# Editing a minibinder against a Eubacteriales phosphohydrolase

Target phosphohydrolase: MSPLNDPREALRRALQYDAGDPKRIQHLIMVYAFAEMIADGEHLPDAQRRVLLTAAALHDIGIHNAQLHYGSSAGKYQELEGPPVVCQLLADWPKDFVEEVCDLVARHHTYTGVDRLTLRILIEADFLVNAYEEGLSEEAVQAGREKLFTTATGKRLLQMLYAV

Starting minibinder: MKKLTSKEFEKLVKKLVENDDEVTIYLLSKLMVRAMLEFGKEGIEIFYDFVEWVRENKGKDVEGLTPEELEEYFEEFLESQ

Folding the sequences together gives this model.
């Protein structure tokens, strides 16, 4: 059976690409798990679910090249460097599927003009993990909730994890 | 302790990546999220307690378990808490 459009195969490739960076690996598997939970809670159709989870596995894949090429891992550089790596890692996947994944990766730090549920879920899942890793204050978590969250499932998870 | 627990999980993940065992990584991530859902942010620490519990009570490390054993032991662990 071909692994095409299988998010777990994308996860495997991401883990190999980030070998040697265990903190990055821990981050991406947590984002993947939260994205899956939110997608399921929001009843995301299977085709969109596959795009979302593939993007979750690969969302930070540009961070090393951003550091290398720009001296910064700031979101805009990650968004520029991510899609070429996605295309490299998924070169054997259907092109229109890969383009959808690249669009999410290119926009996951762009919080205005969020026009689809897949991108919203990716942003929410990434924040759930970042807030934990950075030890954000309750005030910062509340601000993130207000700015970034729209799904019922994502809001419920944020409340459960941070008691806000 | 969050840093100590996170460091141990990072070492586990690194070992699994070196062994190309993405199935186990995926299953562990599902259990971690399940623990977070049941216990809130304390769920991460509870999941790490499960990892230690397997060593103490089964004489194995979690990376040595089958998928069926992982789920069975996690249920047993939760019942013991």
């Amino acid at each position: 059976m071909s692994p095409l459009n299988d998010p777990r195969e994308a996860l495997r490739r991401a883990l190999q690409y980030d070998a040697g960076d265990p903190k990055r690996i821990q981050h991406l598997i947590m984002v993947y798990a939260f994205a899956e939970m939110i997608a399921d809670g929001e009843h995301l159709p299977d085709a969109q679910r596959r795009v979302l989870l593939t993007a979750a596995a690969l969302h930070d894949i540009g961070i090393h090249n951003a550091q290398l090429h720009y001296g910064s891992s700031a979101g805009k550089y990650q968004e520029l460097e991510g899609p070429p790596v996605v295309c490299q890692l998924l070169a054997d996947w259907p092109k229109d599927f890969v383009e959808e994944v690249c669009d999410l990766v290119a926009r996951h730090h762009t919080y205005t003009g969020v026009d689809r549920l897949t991108l919203r879920i990716l942003i929410e899942a990434d924040f759930l993990v970042n807030a934990y890793e950075e030890g954000l204050s309750e005030e910062a978590v509340q601000a993130g909730r207000e700015k970034l969250f729209t799904t019922a499932t994502g809001k419920r998870l944020l409340q459960m994890l941070y008691a806000v | 302790m969050k840093k100590l627990t996170s460091k141990e999980f990072e070492k586990l993940v690194k070992k699994l990546v070196e062994n190309d065992d993405e199935v186990t990584i995926y299953l562990l991530s599902k259990l971690m999220v399940r623990a977070m859902l049941e216990f809130g942010k304390e769920g991460i620490e509870i999941f790490y307690d499960f990892v230690e519990w397997v060593r103490e009570n089964k004489g194995k490390d979690v990376e040595g378990l089958t998928p069926e054993e992982l789920e069975e032991y996690f249920e047993e662990f939760l019942e013991s808490q």

All structures and outcomes here were predicted by a model rather than measured, and real binding may differ.

## Helix 1, helix 2 and the following loop

Variant 1, p.Lys14Glu + p.Lys41Arg, far outperformed the starting design in silico and became the parent. Binder Lys14 had lacked a steady contact, whereas Glu14 rested against target Pro22. Binder Lys41 had only grazed target Tyr162. Arg41 lay against that ring, hydrogen-bonded to the backbone of target Leu136 and made a backbone hydrogen bond with target Tyr132. Arginine's broad, donor-rich tip plausibly suited this site, though neither edit was tested alone. Elsewhere, binder Glu10 and Glu22 gained salt bridges to target Lys23 and Arg8, respectively.

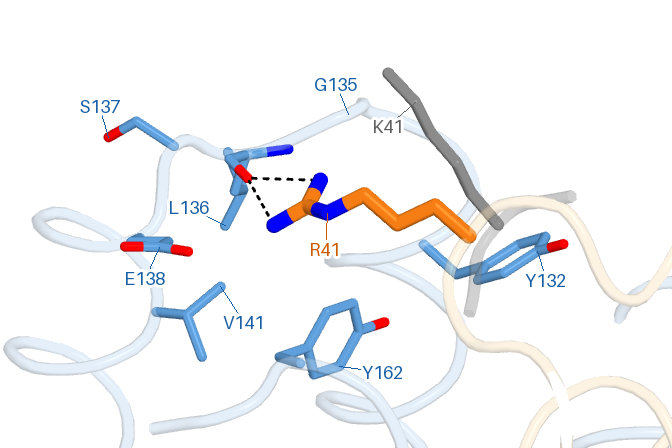
The p.Lys41Arg site, with the old binder laid onto the new pose, shows the old side chain in gray, the new in orange and target residues including Tyr132, Leu136 and Tyr162 in blue. In every panel, a dashed line is a polar contact in that particular model; the description keeps to bonds found in a majority of the models.

Variant 2, p.Leu37Met + p.Tyr48Phe, ranked far worse than the parent. The binder's new methionine still touched target Met37, Leu157 and Met160 but lost leucine's contact with target Phe34. Binder Phe48, lacking tyrosine's hydroxyl, gave up the hydrogen bond to target Gln26. Either loss could have contributed.

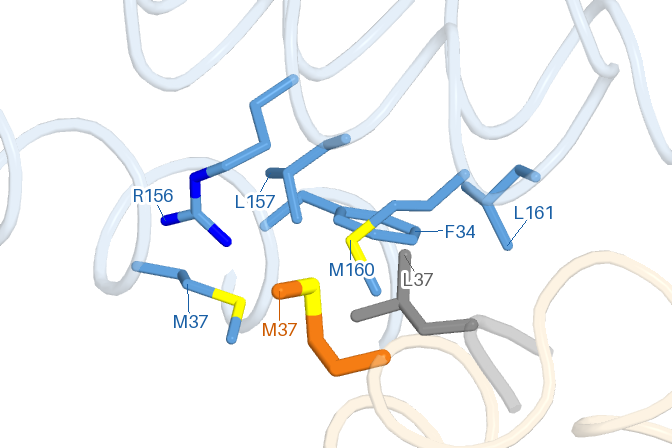
Binder p.Leu37Met is shown among target Phe34, Met37, Leu157 and Met160.

For variant 3, p.Glu22Gln + p.Val23Trp, predicted affinity was much lower. Binder Glu22 had lain along target Arg8, Leu11, Arg12 and Leu15, pairing its charge with Arg8. Of these, neutral Gln22 kept only Arg12, while adding a hydrogen bond to target Glu9. Binder Trp23 met target Arg8 more fully than valine had, but apparently could not make up for the lost salt bridge and packing.

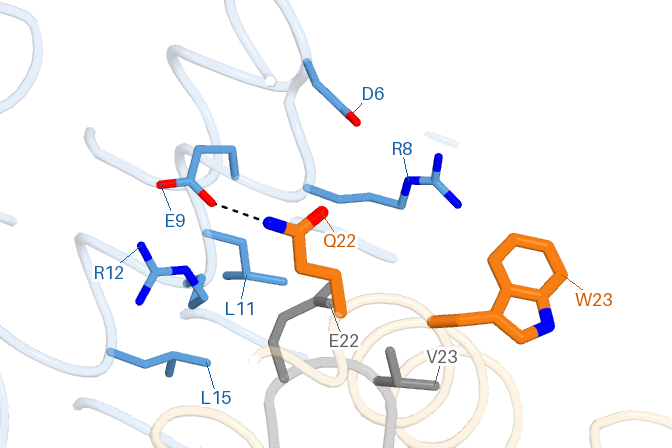
Binder p.Glu22Gln + p.Val23Trp appears beside target Arg8, Glu9 and Arg12.

Variant 4, p.Glu14Pro + p.Leu37Gly, underperformed severely in silico. The binder could not be placed reliably, so its new contacts were unknown. Proline and glycine both tend to destabilize helices, and glycine also removed the side chain that had covered target Phe34, Met37, Leu157 and Met160. Both fold and interface may have suffered.

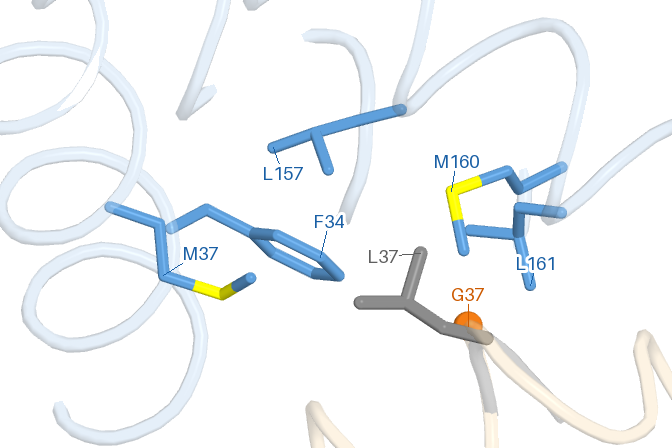
Binder p.Leu37Gly is laid onto the parent's pose near target Phe34, Met37, Leu157 and Met160.

## The first half of helix 2

Variant 5, p.Glu22Asp + p.Ser29Asn, was predicted to be very harmful and yielded no trustworthy binding geometry. Aspartate kept the charge but may have been too short to reach target Arg8 as glutamate had. Asparagine may have crowded target Ile29, which the smaller serine already touched.

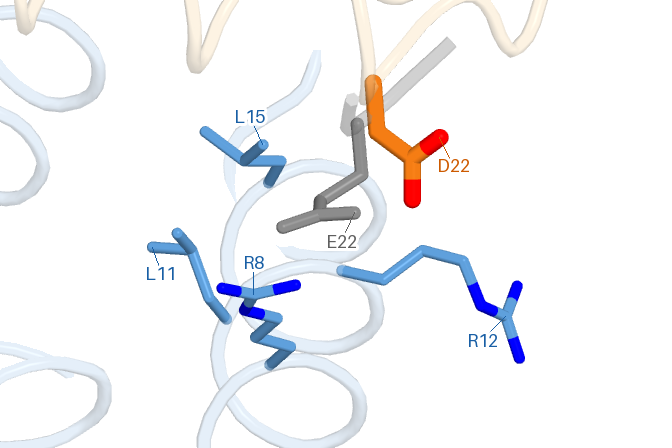
Target Arg8, Leu11, Arg12 and Leu15 are drawn around binder p.Glu22Asp.

Variant 6, p.Ile25Leu + p.Ser29Gly, ranked better and became the parent, with Glu14 and Arg41 carried along. Binder Leu25 touched target Leu15 and Ile29, as isoleucine had. Binder Gly29 only brushed target Ile29 and Ala33, where serine had sat against Ile29. Moving a side-chain branch and removing a hydroxyl may have let the helix settle onto this nonpolar surface, but the contacts did not clearly explain the gain. Binder Tyr48 lost its hydrogen bond to target Gln26, suggesting that bond was dispensable.

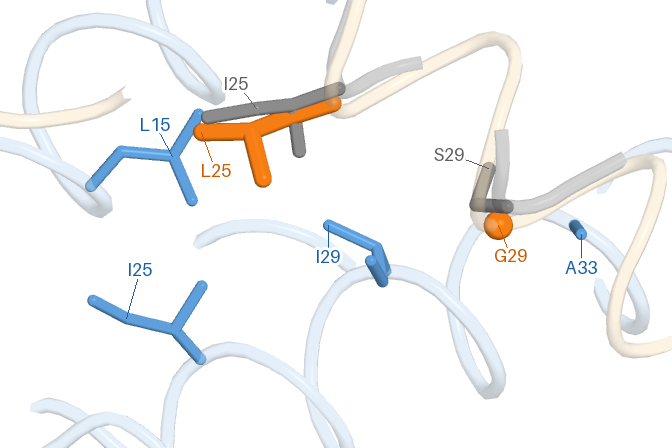
Binder p.Ile25Leu + p.Ser29Gly faces target Leu15, Ile25, Ile29 and Ala33.

With variant 7, p.Glu22Arg + p.Leu25Trp, predicted affinity was far lower than the new parent's. Binder Arg22 traded the salt bridge with target Arg8 for bridges to target Asp6 and Glu9, but brought its positive charge close to target Arg12. Binder Trp25 kept target Leu15 and touched Leu11 instead of Ile29. Charge repulsion and excess bulk were both plausible causes.

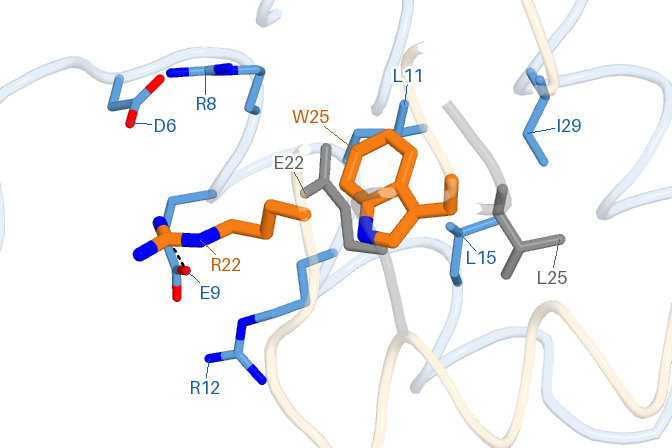
Binder p.Glu22Arg + p.Leu25Trp is shown with target Asp6, Glu9, Leu11, Arg12 and Leu15.

Variant 8, p.Phe9Val + p.Glu22Arg, ranked far worse, and the model found no dependable placement. The edits removed the binder ring that had leaned on target Gln26 and reversed the charge facing target Arg8 and Arg12. This second setback with binder Arg22 cast suspicion on the reversal without isolating it.

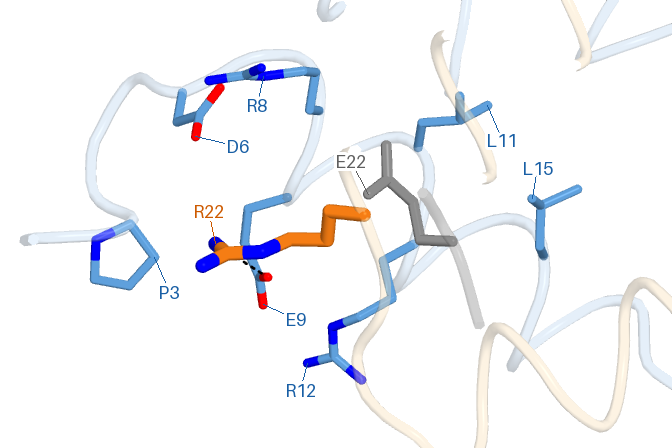
Binder p.Glu22Arg appears near target Asp6, Arg8, Glu9 and Arg12.

## The periphery and the adjoining faces of helices 1 and 2

Variant 9, p.Thr5Ser + p.Asp49Ser, was predicted to be harmless but brought no clear gain and was not carried forward. Neither binder position held a steady target contact before or after, which probably explained the indifference.

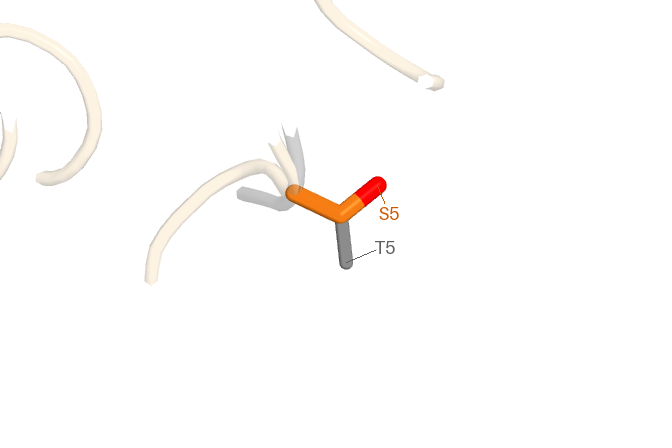
Binder p.Thr5Ser is shown with no target residue close enough to draw.

Variant 10, p.Phe9His + p.Lys30Arg, underperformed the parent in silico. Binder His9 replaced phenylalanine's packing against target Gln26 with a hydrogen bond. Binder Arg30, like lysine, only skimmed target Ala33 and Glu36. A new hydrogen bond must repay the cost of taking polar groups out of water, and this one may have been worth less than the packing it replaced.

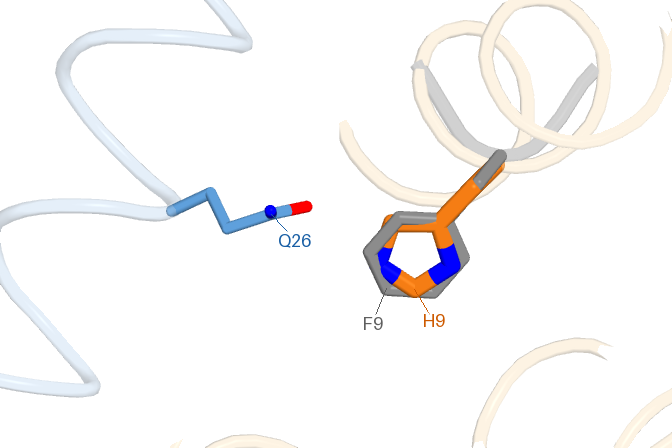
Binder p.Phe9His sits beside target Gln26.

Predicted affinity for variant 11, p.Glu10Lys + p.Leu25Val, was lower. The edited positions kept their target partners, Pro22 for Lys10 and Leu15 and Ile29 for Val25, so these contacts explained little. Elsewhere, binder Glu14 and Leu37 lost touch with target Pro22 and Phe34, respectively. Valine's shorter reach, or lysine's charge near target Lys23, may have shifted the fit.

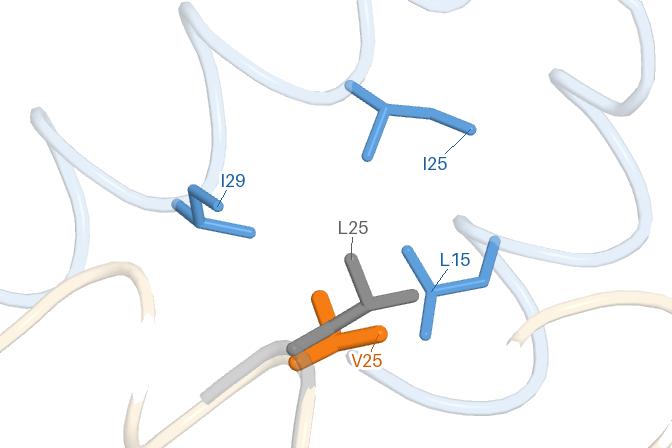
Target Leu15, Ile25 and Ile29 are drawn beside binder p.Leu25Val.

Variant 12, p.Phe9Val + p.Tyr26Leu, was predicted to be harmful. Binder Val9 scarcely reached target Gln26. Binder Leu26 retained tyrosine's contacts with target Arg8, Leu11 and Tyr32, but neither touched nor hydrogen-bonded to target Glu36. Nearby, binder Glu22 lost much of its packing. A new salt bridge from binder Lys30 to target Glu36 apparently did not compensate for the missing aromatic side chains.

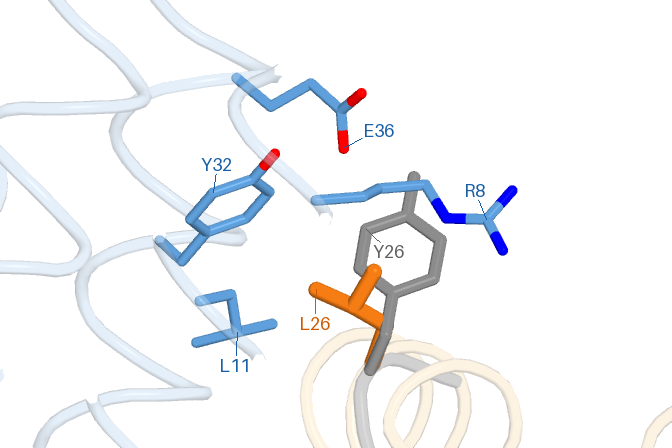
Binder p.Tyr26Leu is shown among target Arg8, Leu11, Tyr32 and Glu36.

## The nonpolar core and the ends of the interface

Variant 13, p.Val33Lys + p.Arg41Met, ranked far worse and gave no reliable complex. Lysine put a charge where binder Val33 had nestled against target Met30, Ala33 and Phe34, a setting likely to make it costly. Methionine could not reproduce arginine's side-chain hydrogen bond to the backbone of target Leu136. The effects could not be separated.

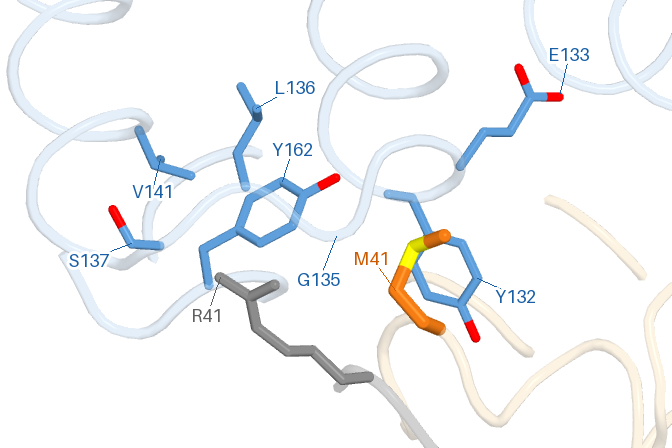
Binder p.Arg41Met is laid onto the parent's pose near target Tyr132, Leu136 and Tyr162.

Variant 14, p.Val13Leu + p.Glu14Ala, ranked about level with the parent, which was retained. Binder Leu13 kept target Ile25 and exchanged Pro22 for Gln26, while Ala14 lost glutamate's contact with target Pro22. This tolerance hinted that binder Arg41 had mattered more than Glu14 in variant 1, although Leu13 could have masked a loss.

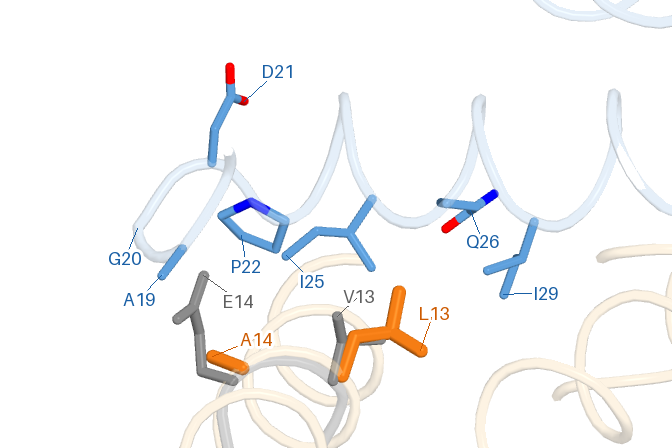
Binder p.Val13Leu + p.Glu14Ala faces target Pro22, Ile25 and Gln26.

Variant 15, p.Val17Asn + p.Met36Leu, left predicted affinity essentially unchanged and was not adopted. Binder Asn17 added hydrogen bonds to target Gln16 and the backbone of target Leu15. Binder Leu36 kept target Tyr132 and Leu161 but lacked methionine's reach to Met30 and Phe34. Gains and losses may have cancelled. As in variant 14, the backbone hydrogen bonds linking binder Arg41 and Ile44 with target Tyr132 disappeared at no evident net cost.

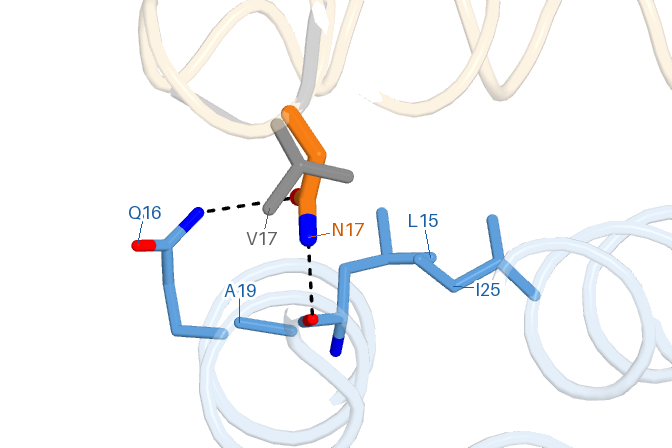
Binder p.Val17Asn appears with target Leu15, Gln16, Ala19 and Ile25.

Variant 16, p.Val13Ala + p.Glu22Trp, underperformed in silico. Binder Val13 had covered target Pro22 and Ile25, whereas alanine only grazed Ile25. Binder Trp22 lay against target Arg8 and Arg12 but lost the salt bridge and the contacts with target Leu11 and Leu15. Thinner packing and the missing charge could each have contributed.

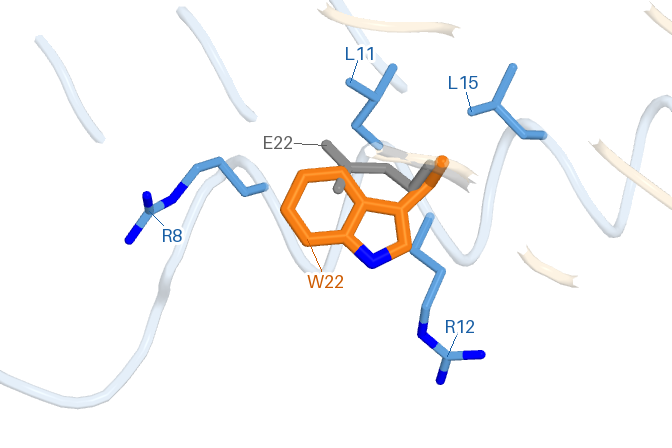
Binder p.Glu22Trp is shown beside target Arg8, Leu11, Arg12 and Leu15.

## The whole interface

The best design was variant 6, carrying p.Lys14Glu + p.Ile25Leu + p.Ser29Gly + p.Lys41Arg. It ranked far better than the start, and its interface was predicted with confidence.

Final minibinder: MKKLTSKEFEKLVEKLVENDDEVTLYLLGKLMVRAMLEFGREGIEIFYDFVEWVRENKGKDVEGLTPEELEEYFEEFLESQ

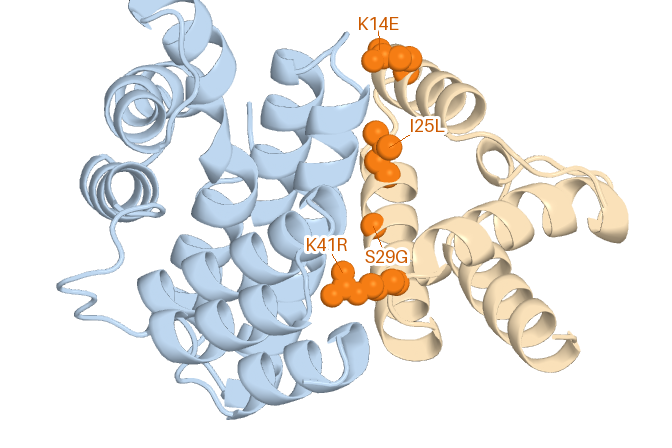
The final complex shows the target in pale blue and the binder in pale orange, with side chains that differ from the start as orange spheres.

The predictions favored a largely nonpolar face on binder helix 2. Leu25 met target Leu15 and Ile29, tiny Gly29 followed, and Met32, Val33, Met36 and Leu37 covered the patch around target Met30, Phe34, Leu157 and Leu161. On helix 1, they favored Phe9 against target Gln26, and valine or leucine at position 13 against target Ile25.

Polar contacts flanked this core. At one end, binder Asp20 and Glu22 paired with target Arg12 and Arg8, and binder Tyr26 hydrogen-bonded to target Glu36. At the other, binder Arg41 engaged target Tyr162 and the Leu136 backbone. Binder positions 5, 14, 17 and 49 tolerated some change, and position 36 accepted leucine.

Because edits came in pairs, advice on single positions remains an inference. Every variant that replaced binder Glu22 ranked worse, even with aspartate. The predictions also disfavored designs that replaced Phe9, Tyr26 or Leu37, put tryptophan or valine at 25 or asparagine at 29, added a charge to the nonpolar core, or introduced proline into helix 1.